# Reading a Helical Minibinder Against a Carrier Domain

Our target is a carrier domain-containing protein from the alga Polarella glacialis, perhaps one domain of a longer chain. Carrier domains typically ferry chemical cargo on a flexible arm attached to a conserved serine.

The target sequence: MAEDAQTTPGTEVQASPAAPPAGPTLEQLIEQITDIAGTLVGDEVASETPLMDAGLDSLAAVEFQNMLAKDFQGTSMPSTMMFDFPTAKEIATHLSTQLKGVHR

The starting design, a minibinder of 77 residues: NRGAFERIEEVLERIFPDDPNLQQLIAIFFEIYIKRGELDKALDLLEEILRRGLISVADYRELERLLREAYEEARRQ

The predicted pose of the binder on its target:
């Protein structure tokens, strides 16, 4: 009676069952936002670092928000975005909910 | 009766008449810095705008006065 030898149900390909999302993924949004911010800062920017602490000064932050508004037309970008969502991850999460109407 | 911040918005509208989003973003940054007691950051943003040649010296002086007035009003509350 040897029974416990099956500890490798290889499973894993946990593919998402649904069709692919219709808009950009959160990961794509994070990458796009960090790329834009990095261009303005002149260095790589981590997605969880507050952008204005990573070297994005106030006028550059204004320019950054205008560039995002052009890239994400049709979303609501509150003028307080840089203060309410200071990191790229937080901005991307906000934009993701606006583009898809996703509930949490 | 026009408060300092309303005057700031009017000046920005005159300076950037074709870019209302830029007007609003700059005004909001000024307002947030002032309300947080960070007058130095509000003035730094104004100086960056002047250094880029986006405003005249006369408009710079007017905005600086209005930012300082708004800062003093916020501190009295």
């Amino acid at each position: 009676m040897a029974e416990d030898a099956q500890t490798t149900p290889g499973t894993e390909v946990q593919a998402s069952p649904a069709a692919p999302p219709a808009g950009p993924t959160l990961e794509q949004l994070i990458e796009q936002i960090t790329d834009i911010a990095g261009t303005l800062v002149g260095d790589e920017v981590a997605s969880e670092t507050p952008l204005m602490d990573a070297g994005l000064d106030s006028l550059a932050a204004v320019e950054f928000q205008n560039m995002l508004a052009k890239d994400f037309q049709g979303t609501s970008m509150p003028s307080t975005m840089m203060f309410d969502f200071p990191t790229a991850k937080e901005i991307a999460t906000h934009l993701s909910t606006q583009l898809k109407g996703v509930h949490r | 009766n026009r408060g300092a911040f309303e005057r700031i918005e009017e000046v920005l509208e005159r300076i950037f008449p074709d870019d209302p989003n830029l007007q609003q973003l700059i005004a909001i940054f000024f307002e947030i810095y002032i309300k947080r007691g960070e007058l130095d950051k509000a003035l730094d943003l104004l100086e960056e705008i002047l250094r880029r040649g986006l405003i005249s010296v006369a408009d710079y002086r007017e905005l600086e006065r209005l930012l300082r007035e708004a800062y003093e009003e916020a501190r009295r509350q």

How does this binder sit? It lays two helices against the target. Helix 2 brings Gln24, Leu25, Ile26, Ile28, Phe29, Ile32 and Tyr33. Phe29 reaches the target's Met52, Ser58, Ala61, Val62, Met82 and Phe83, while Tyr33 hydrogen-bonds to the target's Ser58. Helix 3 brings Leu45, Glu48, Ile49 and Arg52, all of which touch the target's Leu59. Keep in mind that the structures and the binding verdicts below are all computed; none has been measured.

## 1. Isoleucine 32 to threonine, arginine 36 to alanine, isoleucine 49 to glycine, arginine 52 to glutamate

Four substitutions arrive together. On helix 2, Ile32 packs against the target's Thr80 and Phe83, and Arg36 only grazes Phe83. On helix 3, Ile49 rests on the target's Leu59, and Arg52 covers that leucine while forming a salt bridge with the target's Glu63. What is the verdict: tighter, looser or the same binding?

Looser, and by a large predicted margin, so the starting design remains the running best. The model finds no docking it trusts for this variant. One likely contributor is Glu52, which would set a negative charge near the target's Glu63, but four changes at once leave the blame shared.

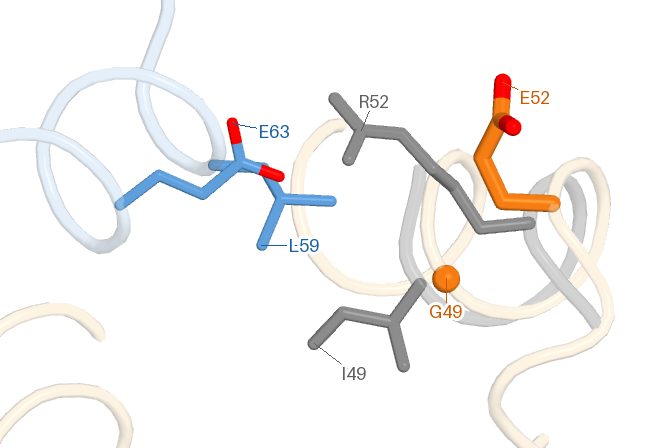
Arginine 52 to glutamate and isoleucine 49 to glycine, laid onto the earlier design's pose, with old side chains gray, new ones orange, and the target's Leu59 and Glu63 blue. Each close-up shows one of several predicted models, with close polar atoms joined by dashes; the text goes by what most predictions agree on, which may be fewer bonds.

## 2. Arginine 52 to lysine

Now Arg52 changes alone. It holds the target's Leu59 and pairs with Glu63; lysine is also positively charged. Is this substitution likely to hurt the interaction with the target?

No, the predicted binding stays about the same, and the running best is unchanged. Lys52 still packs against the target's Leu59, though the salt bridge to Glu63 is no longer seen. Perhaps a positive charge in this neighborhood is enough, even without a well-formed pair.

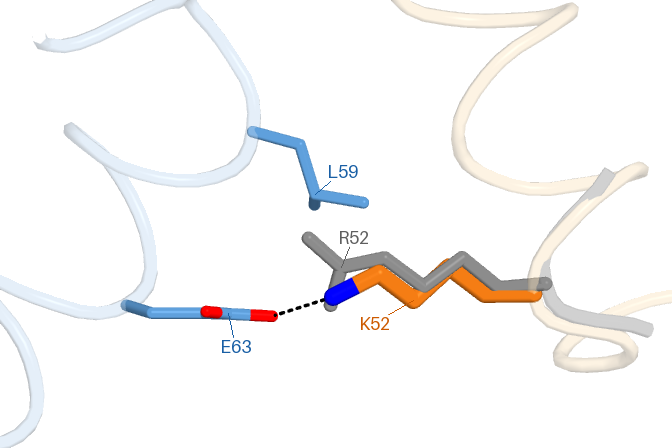
Arginine 52 to lysine, shown with the target's Leu59 and Glu63.

## 3. Asparagine 21 to tyrosine, leucine 45 to glutamine

Asn21, on helix 2, makes only slight contact with the target's Asn66. Leu45, on helix 3, packs against the target's Ser58 and Leu59. Does the variant carrying both substitutions represent an improvement in binding?

No, a predicted regression, and the running best stands. The modelled complex loses its definite arrangement. Glutamine is polar where leucine offered a greasy surface to Leu59, which may matter, but the tyrosine came along too and the two effects can't be separated.

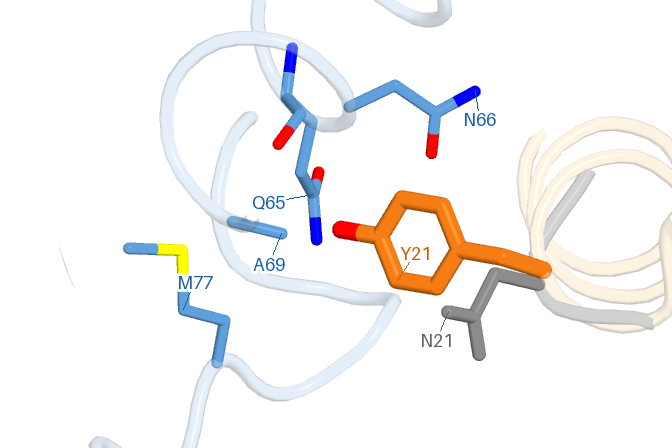
Asparagine 21 to tyrosine, laid onto the earlier design's pose, with the target's Gln65, Asn66, Ala69 and Met77.

## 4. Arginine 52 to tyrosine

Back to Arg52, again alone, with its packing on the target's Leu59 and its salt bridge to Glu63. Tyrosine is large and aromatic but uncharged. Is this variant predicted to be the better binder?

No, it is predicted far worse, and the running best is kept. No dependable pose emerges. Set beside the lysine variant, this suggests that positive charge near the target's Glu63 counts for more than sheer size.

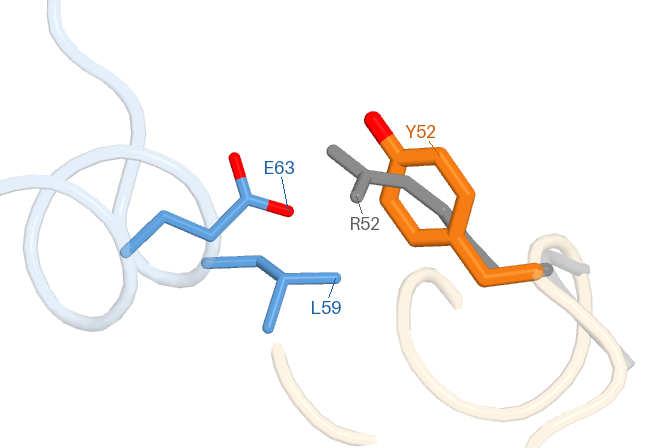
Arginine 52 to tyrosine, laid onto the earlier design's pose, with the target's Leu59 and Glu63.

## 5. Leucine 25 to tryptophan, isoleucine 32 to tyrosine, glutamate 48 to glutamine, arginine 52 to serine

Leu25 nestles among the target's Val62, Gln65, Asn66 and Ser79. Ile32 meets Thr80 and Phe83. Glu48 touches Leu59 but lies close to the target's Asp57, a like charge. Arg52 plays its familiar double role. With all four replaced, is binding tighter, looser or the same?

Looser, with a large drop in the prediction; the running best does not move. The interface can't be placed with confidence. Losing the positive charge at 52 is a plausible factor, as is the extra bulk at 25 and 32, but nothing here isolates either.

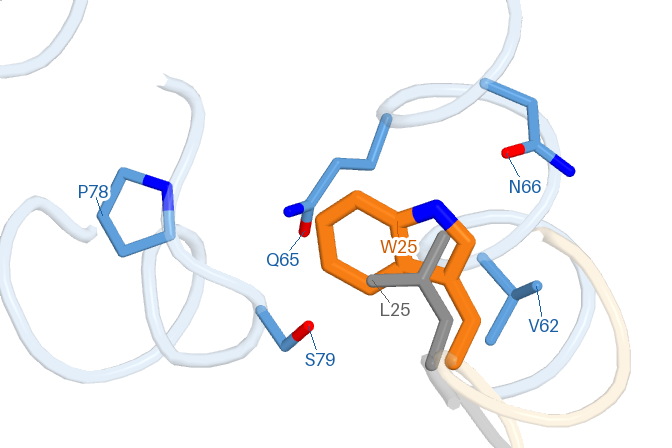
Leucine 25 to tryptophan, laid onto the earlier design's pose, with the target's Val62, Gln65, Asn66, Pro78 and Ser79.

## 6. Isoleucine 49 to leucine, arginine 52 to valine

Ile49 and Arg52 both lean on the target's Leu59, and Arg52 also pairs with Glu63. Leucine for isoleucine is a mild exchange; valine for arginine removes a charge. Would the pair be likely to hurt the interaction?

Yes, the model expects serious harm, and the running best carries on. Again there is no trustworthy docking. The missing positive charge is the likelier culprit, since other uncharged residues at 52 also accompany steep declines, but the leucine is not cleared.

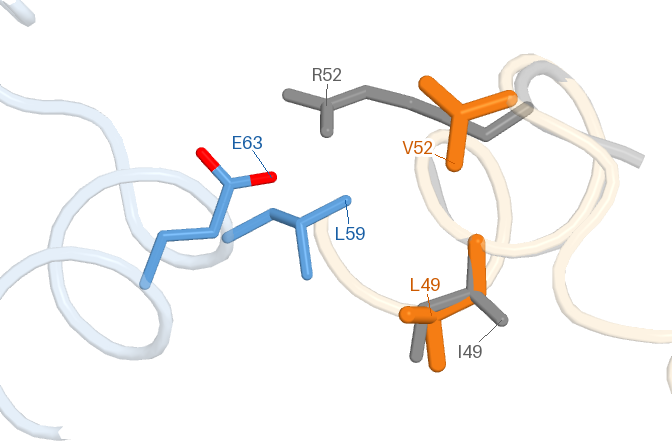
Arginine 52 to valine and isoleucine 49 to leucine, laid onto the earlier design's pose, with the target's Leu59 and Glu63.

## 7. Isoleucine 28 to threonine, glutamate 48 to glutamine

Ile28, on helix 2, packs against the target's Ser79 and Thr80, both polar. Glu48, on helix 3, touches Leu59 with the target's Asp57 uncomfortably near. Do these two substitutions improve binding?

Yes, a predicted improvement, and this variant becomes the running best. Thr28 keeps both neighbors and adds a hydrogen bond to the target's Ser79. Gln48 packs on Asp57 and Leu59 and hydrogen-bonds to the backbone of Leu59. Matching polar with polar, and removing a like-charge clash, probably helps; how the gain divides is unknown.

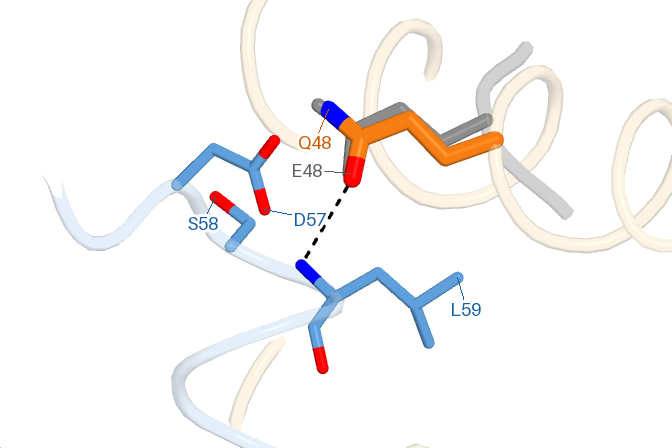
Glutamate 48 to glutamine, with the target's Asp57, Ser58 and Leu59.

## 8. Glutamine 48 to methionine, arginine 52 to isoleucine

The new Gln48 holds the target's Asp57 and Leu59, including that backbone hydrogen bond. Arg52 still packs on Leu59 and pairs with Glu63. Both now become nonpolar. Is this the better predicted binder?

No, predicted far worse, so the running best is retained. The model loses its grip on how the two proteins meet. Methionine can't replace glutamine's side-chain hydrogen bond, and isoleucine can't replace arginine's charge; either loss, or both, could be responsible.

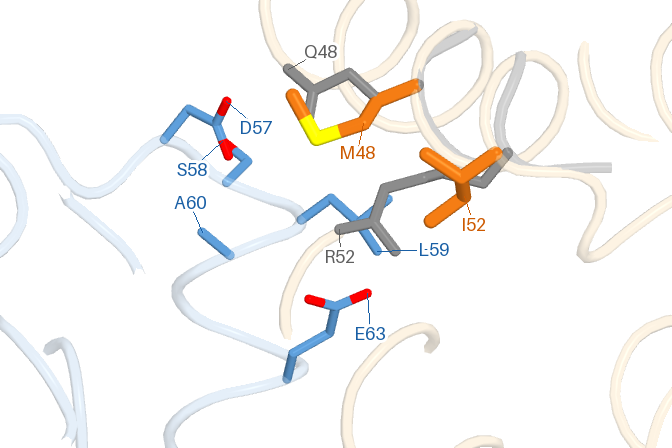
Glutamine 48 to methionine and arginine 52 to isoleucine, laid onto the earlier design's pose, with the target's Asp57, Ser58, Leu59, Ala60 and Glu63.

## 9. Aspartate 19 to tyrosine

Asp19 sits in the loop before helix 2 and just brushes the target's Asn66. Is a tyrosine here tighter, looser or the same?

The same, or nearly so, by prediction; the running best stays put. Tyr19 makes no lasting contact with the target. A residue that contributed so little was probably easy to replace.

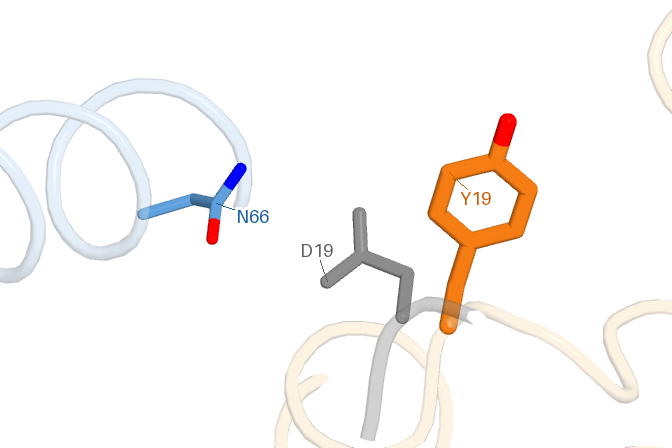
Aspartate 19 to tyrosine, with the target's Asn66.

## 10. Aspartate 19 to asparagine, asparagine 21 to isoleucine, threonine 28 to aspartate, arginine 36 to serine

Asp19 and Asn21 each touch the target's Asn66 lightly, and Arg36 grazes Phe83. Thr28 does more, hydrogen-bonding to Ser79 and packing on Ser79 and Thr80. Is this foursome likely to hurt the interaction?

Yes, the predicted loss is large, and the running best remains. Yet Asn19 keeps its light touch, Ile21 packs on the target's Asn66 and Ala69, and Asp28 keeps the hydrogen bond to Ser79. Asp28 does lose Thr80, and Ser36 finds no steady partner, but these contacts hardly explain so steep a fall.

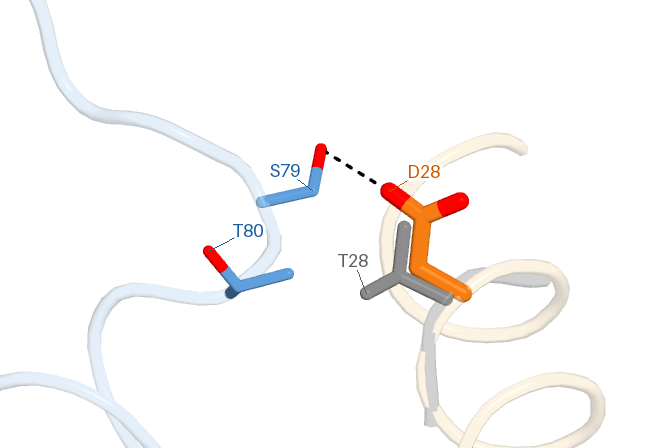
Threonine 28 to aspartate, with the target's Ser79 and Thr80.

## 11. Aspartate 19 to glutamate, glutamine 24 to leucine, phenylalanine 29 to histidine, leucine 45 to tyrosine

Asp19 is peripheral, and Gln24 packs on the target's Ser79. Phe29 is buried among Met52, Ala61, Val62, Met82 and Phe83, while Leu45 covers Ser58 and Leu59. Does changing all four improve binding?

No, a severe predicted regression; the running best is untouched. No convincing complex forms. Histidine is more polar than phenylalanine and may suit that oily pocket poorly, though three companions share the suspicion.

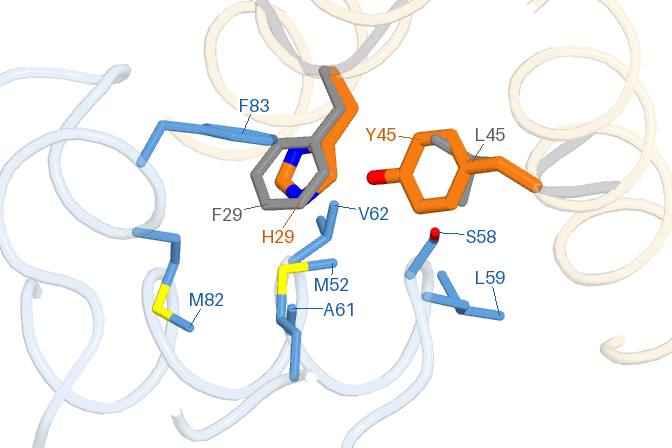
Phenylalanine 29 to histidine and leucine 45 to tyrosine, laid onto the earlier design's pose, with the target's Met52, Ser58, Leu59, Ala61, Val62, Met82 and Phe83.

## 12. Leucine 25 to isoleucine

In the running best, Leu25 packs on the target's Gln65, Asn66 and Ser79. Isoleucine has the same atoms, arranged differently. Is it predicted to be the better binder?

Yes, predicted better, and isoleucine 25 is carried forward. Ile25 keeps Gln65 and Asn66 and exchanges Ser79 for Val62. Gaining a nonpolar neighbor may favor this nonpolar side chain.

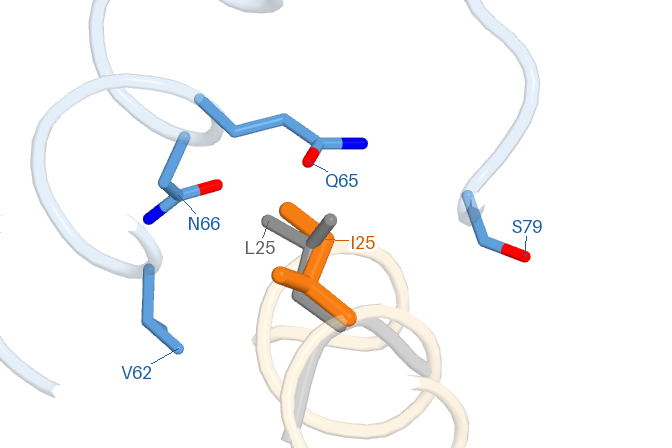
Leucine 25 to isoleucine, with the target's Val62, Gln65, Asn66 and Ser79.

## 13. Leucine 45 to phenylalanine

Leu45 rests on the target's Ser58 and Leu59. Phenylalanine is bigger and still nonpolar. Tighter, looser or the same?

Looser, says the prediction, and leucine stays in the running best. Curiously, Phe45 keeps both neighbors and adds the target's Val62. The contacts don't explain the decline.

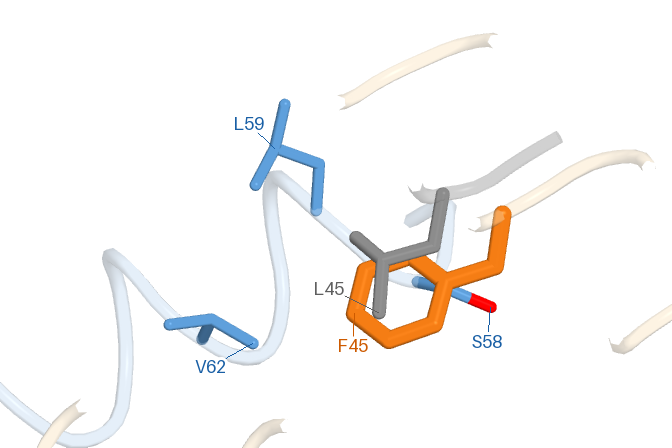
Leucine 45 to phenylalanine, with the target's Ser58, Leu59 and Val62.

## 14. Threonine 28 to isoleucine

Thr28 hydrogen-bonds to the target's Ser79 and packs on Ser79 and Thr80. Isoleucine restores the original residue by itself. Is that likely to hurt the interaction?

Yes, it is predicted to weaken it, so threonine is kept. Ile28 still packs on both residues, but the hydrogen bond is gone. That loss is the likely reason, and it suggests threonine contributed to the earlier gain.

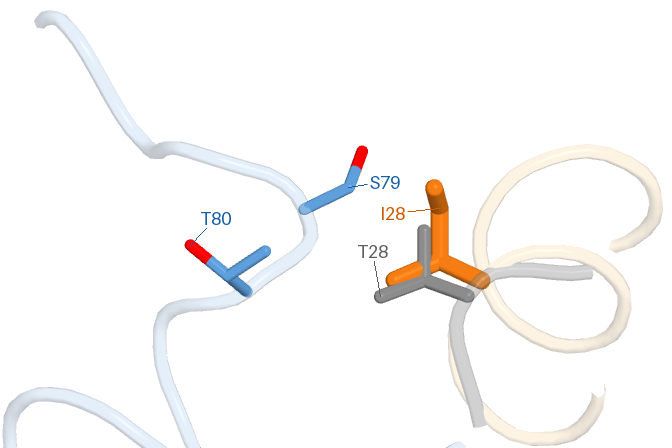
Threonine 28 to isoleucine, with the target's Ser79 and Thr80.

## 15. Phenylalanine 29 to alanine

Phe29 touches the target's Met52, Ser58, Ala61, Val62, Met82 and Phe83. Alanine leaves little more than a stub. Does this variant improve binding?

No, a large predicted regression, and the running best holds. Ala29 makes no steady contact with the target. The likely reason is size: a small side chain can't fill the space of a big aromatic one.

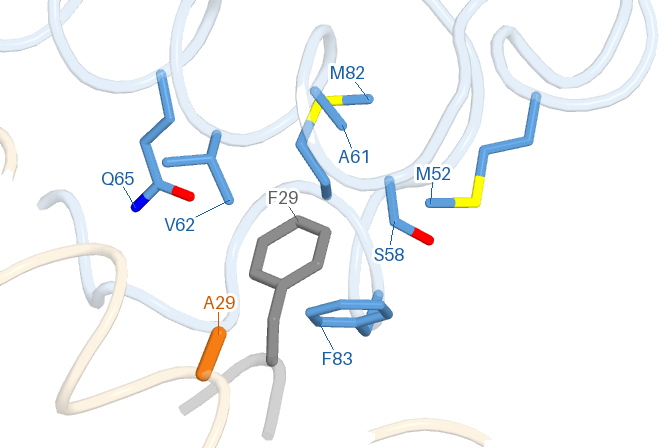
Phenylalanine 29 to alanine, with the target's Met52, Ser58, Ala61, Val62, Gln65, Met82 and Phe83.

## 16. Leucine 22 to methionine, isoleucine 25 to leucine, isoleucine 32 to valine, leucine 45 to phenylalanine

Leu22 lightly touches the target's Val62 and Asn66. Ile25 packs on Val62, Gln65 and Asn66, Ile32 on Phe83, and Leu45 on Ser58 and Leu59. Two of these substitutions revisit positions 25 and 45. Is the combination predicted to be the better binder?

Yes, predicted better, and all four enter the running best. Met22 packs on the target's Val62; Leu25 keeps Val62 and Gln65 but swaps Asn66 for Ser79; Val32 stays on Phe83; Phe45 again adds Val62. Elsewhere, Gln48 gains a hydrogen bond to the backbone of Ser58 and Leu54 reaches Leu59, while Tyr33 loses its packing on Ser58. Fuller nonpolar cover around Val62 may help, but no single change earns the credit.

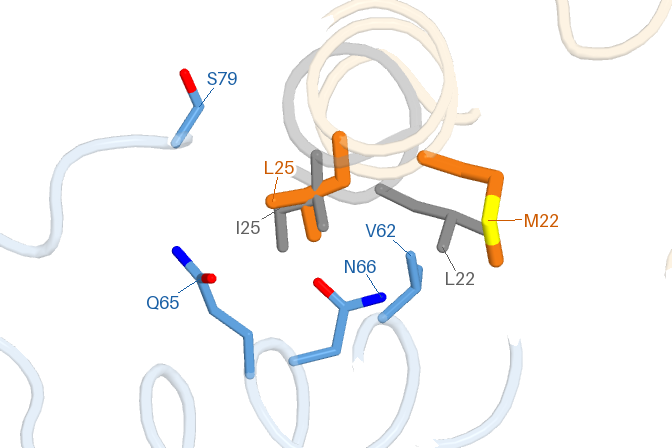
Isoleucine 25 to leucine and leucine 22 to methionine, with the target's Val62, Gln65, Asn66 and Ser79.

## 17. Leucine 25 to isoleucine, threonine 28 to serine, phenylalanine 45 to isoleucine, glutamine 48 to leucine

Leu25 packs on the target's Val62, Gln65 and Ser79. Thr28 binds Ser79 and touches Thr80. Phe45 covers Ser58, Leu59 and Val62, and Gln48 packs on Asp57 and Leu59 with hydrogen bonds to the backbone of Ser58 and Leu59. Changed together, do they give tighter, looser or the same binding?

Looser, with a large predicted loss, so the running best is not replaced. Ile25 trades Ser79 for Asn66. Ser28 keeps its hydrogen bond but drops Thr80, Ile45 retains only Ser58, and Leu48 retains only Leu59. Gln24, Phe29 and Leu54 each lose a contact as well. Leucine's inability to hydrogen-bond through its side chain is one plausible cause among several.

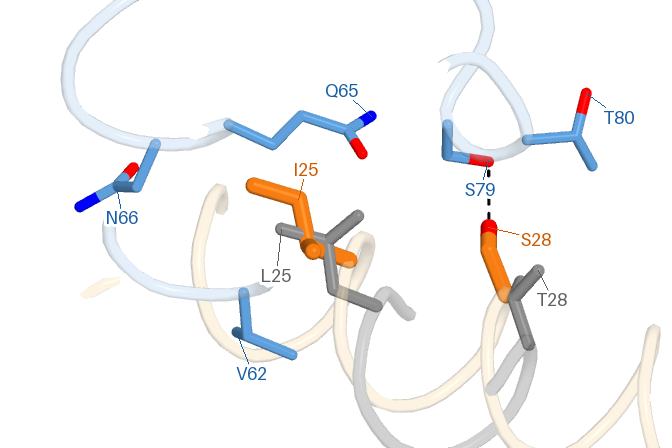
Leucine 25 to isoleucine and threonine 28 to serine, with the target's Val62, Gln65, Asn66, Ser79 and Thr80.

## The overall best, and what this target wants

The overall best is the four-substitution variant from section 16, predicted to bind far better than the starting design. It differs from the start by methionine 22, threonine 28, valine 32, phenylalanine 45 and glutamine 48; position 25 is leucine once more.

The final sequence: NRGAFERIEEVLERIFPDDPNMQQLIATFFEVYIKRGELDKALDFLEQILRRGLISVADYRELERLLREAYEEARRQ

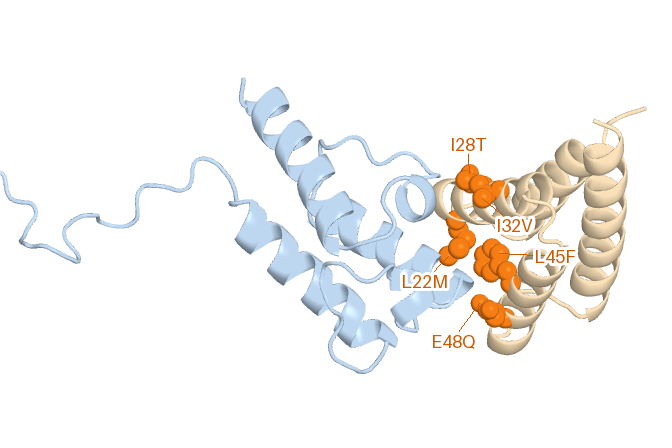
The whole final complex, with the target pale blue, the binder pale orange, and the side chains that differ from the start as orange spheres.

What, then, do the predictions favor? At the center, a large aromatic at 29, filling the nonpolar pocket formed by the target's Ala61, Val62, Met82 and Phe83. Cutting it to alanine is costly on its own, and histidine appears only in a failing combination.

At 52, they favor positive charge near the target's Glu63. Arginine and lysine score alike, tyrosine alone is far worse, and every other uncharged or acidic choice sits in a variant that falls steeply.

At 28, facing Ser79 and Thr80, they favor threonine, which both packs and hydrogen-bonds. Isoleucine alone is worse; serine and aspartate keep the hydrogen bond but lose Thr80, in variants with too many changes to judge them singly.

At 48, beside Asp57, a neutral side chain that can hydrogen-bond looks best. Glutamine is part of one gain, though also of one early failure, while methionine and leucine appear only in losing company.

Positions 22, 25, 32 and 45 want nonpolar side chains, but the best shape depends on the neighbors. Leucine and isoleucine each have their turn at 25, and phenylalanine at 45 is worse alone yet belongs to the best design. Tyr33, never varied, keeps its hydrogen bond to the target's Ser58 throughout the final interface, so leaving it alone is prudent. The loop position 19 seems tolerant, at least of tyrosine.

What should be avoided? Above all, removing the positive charge at 52 or hollowing out 29. Be wary, too, of putting acid beside Asp57 or Glu63, and of judging a substitution by its contact list alone: phenylalanine 45 shows that added contacts need not mean stronger predicted binding.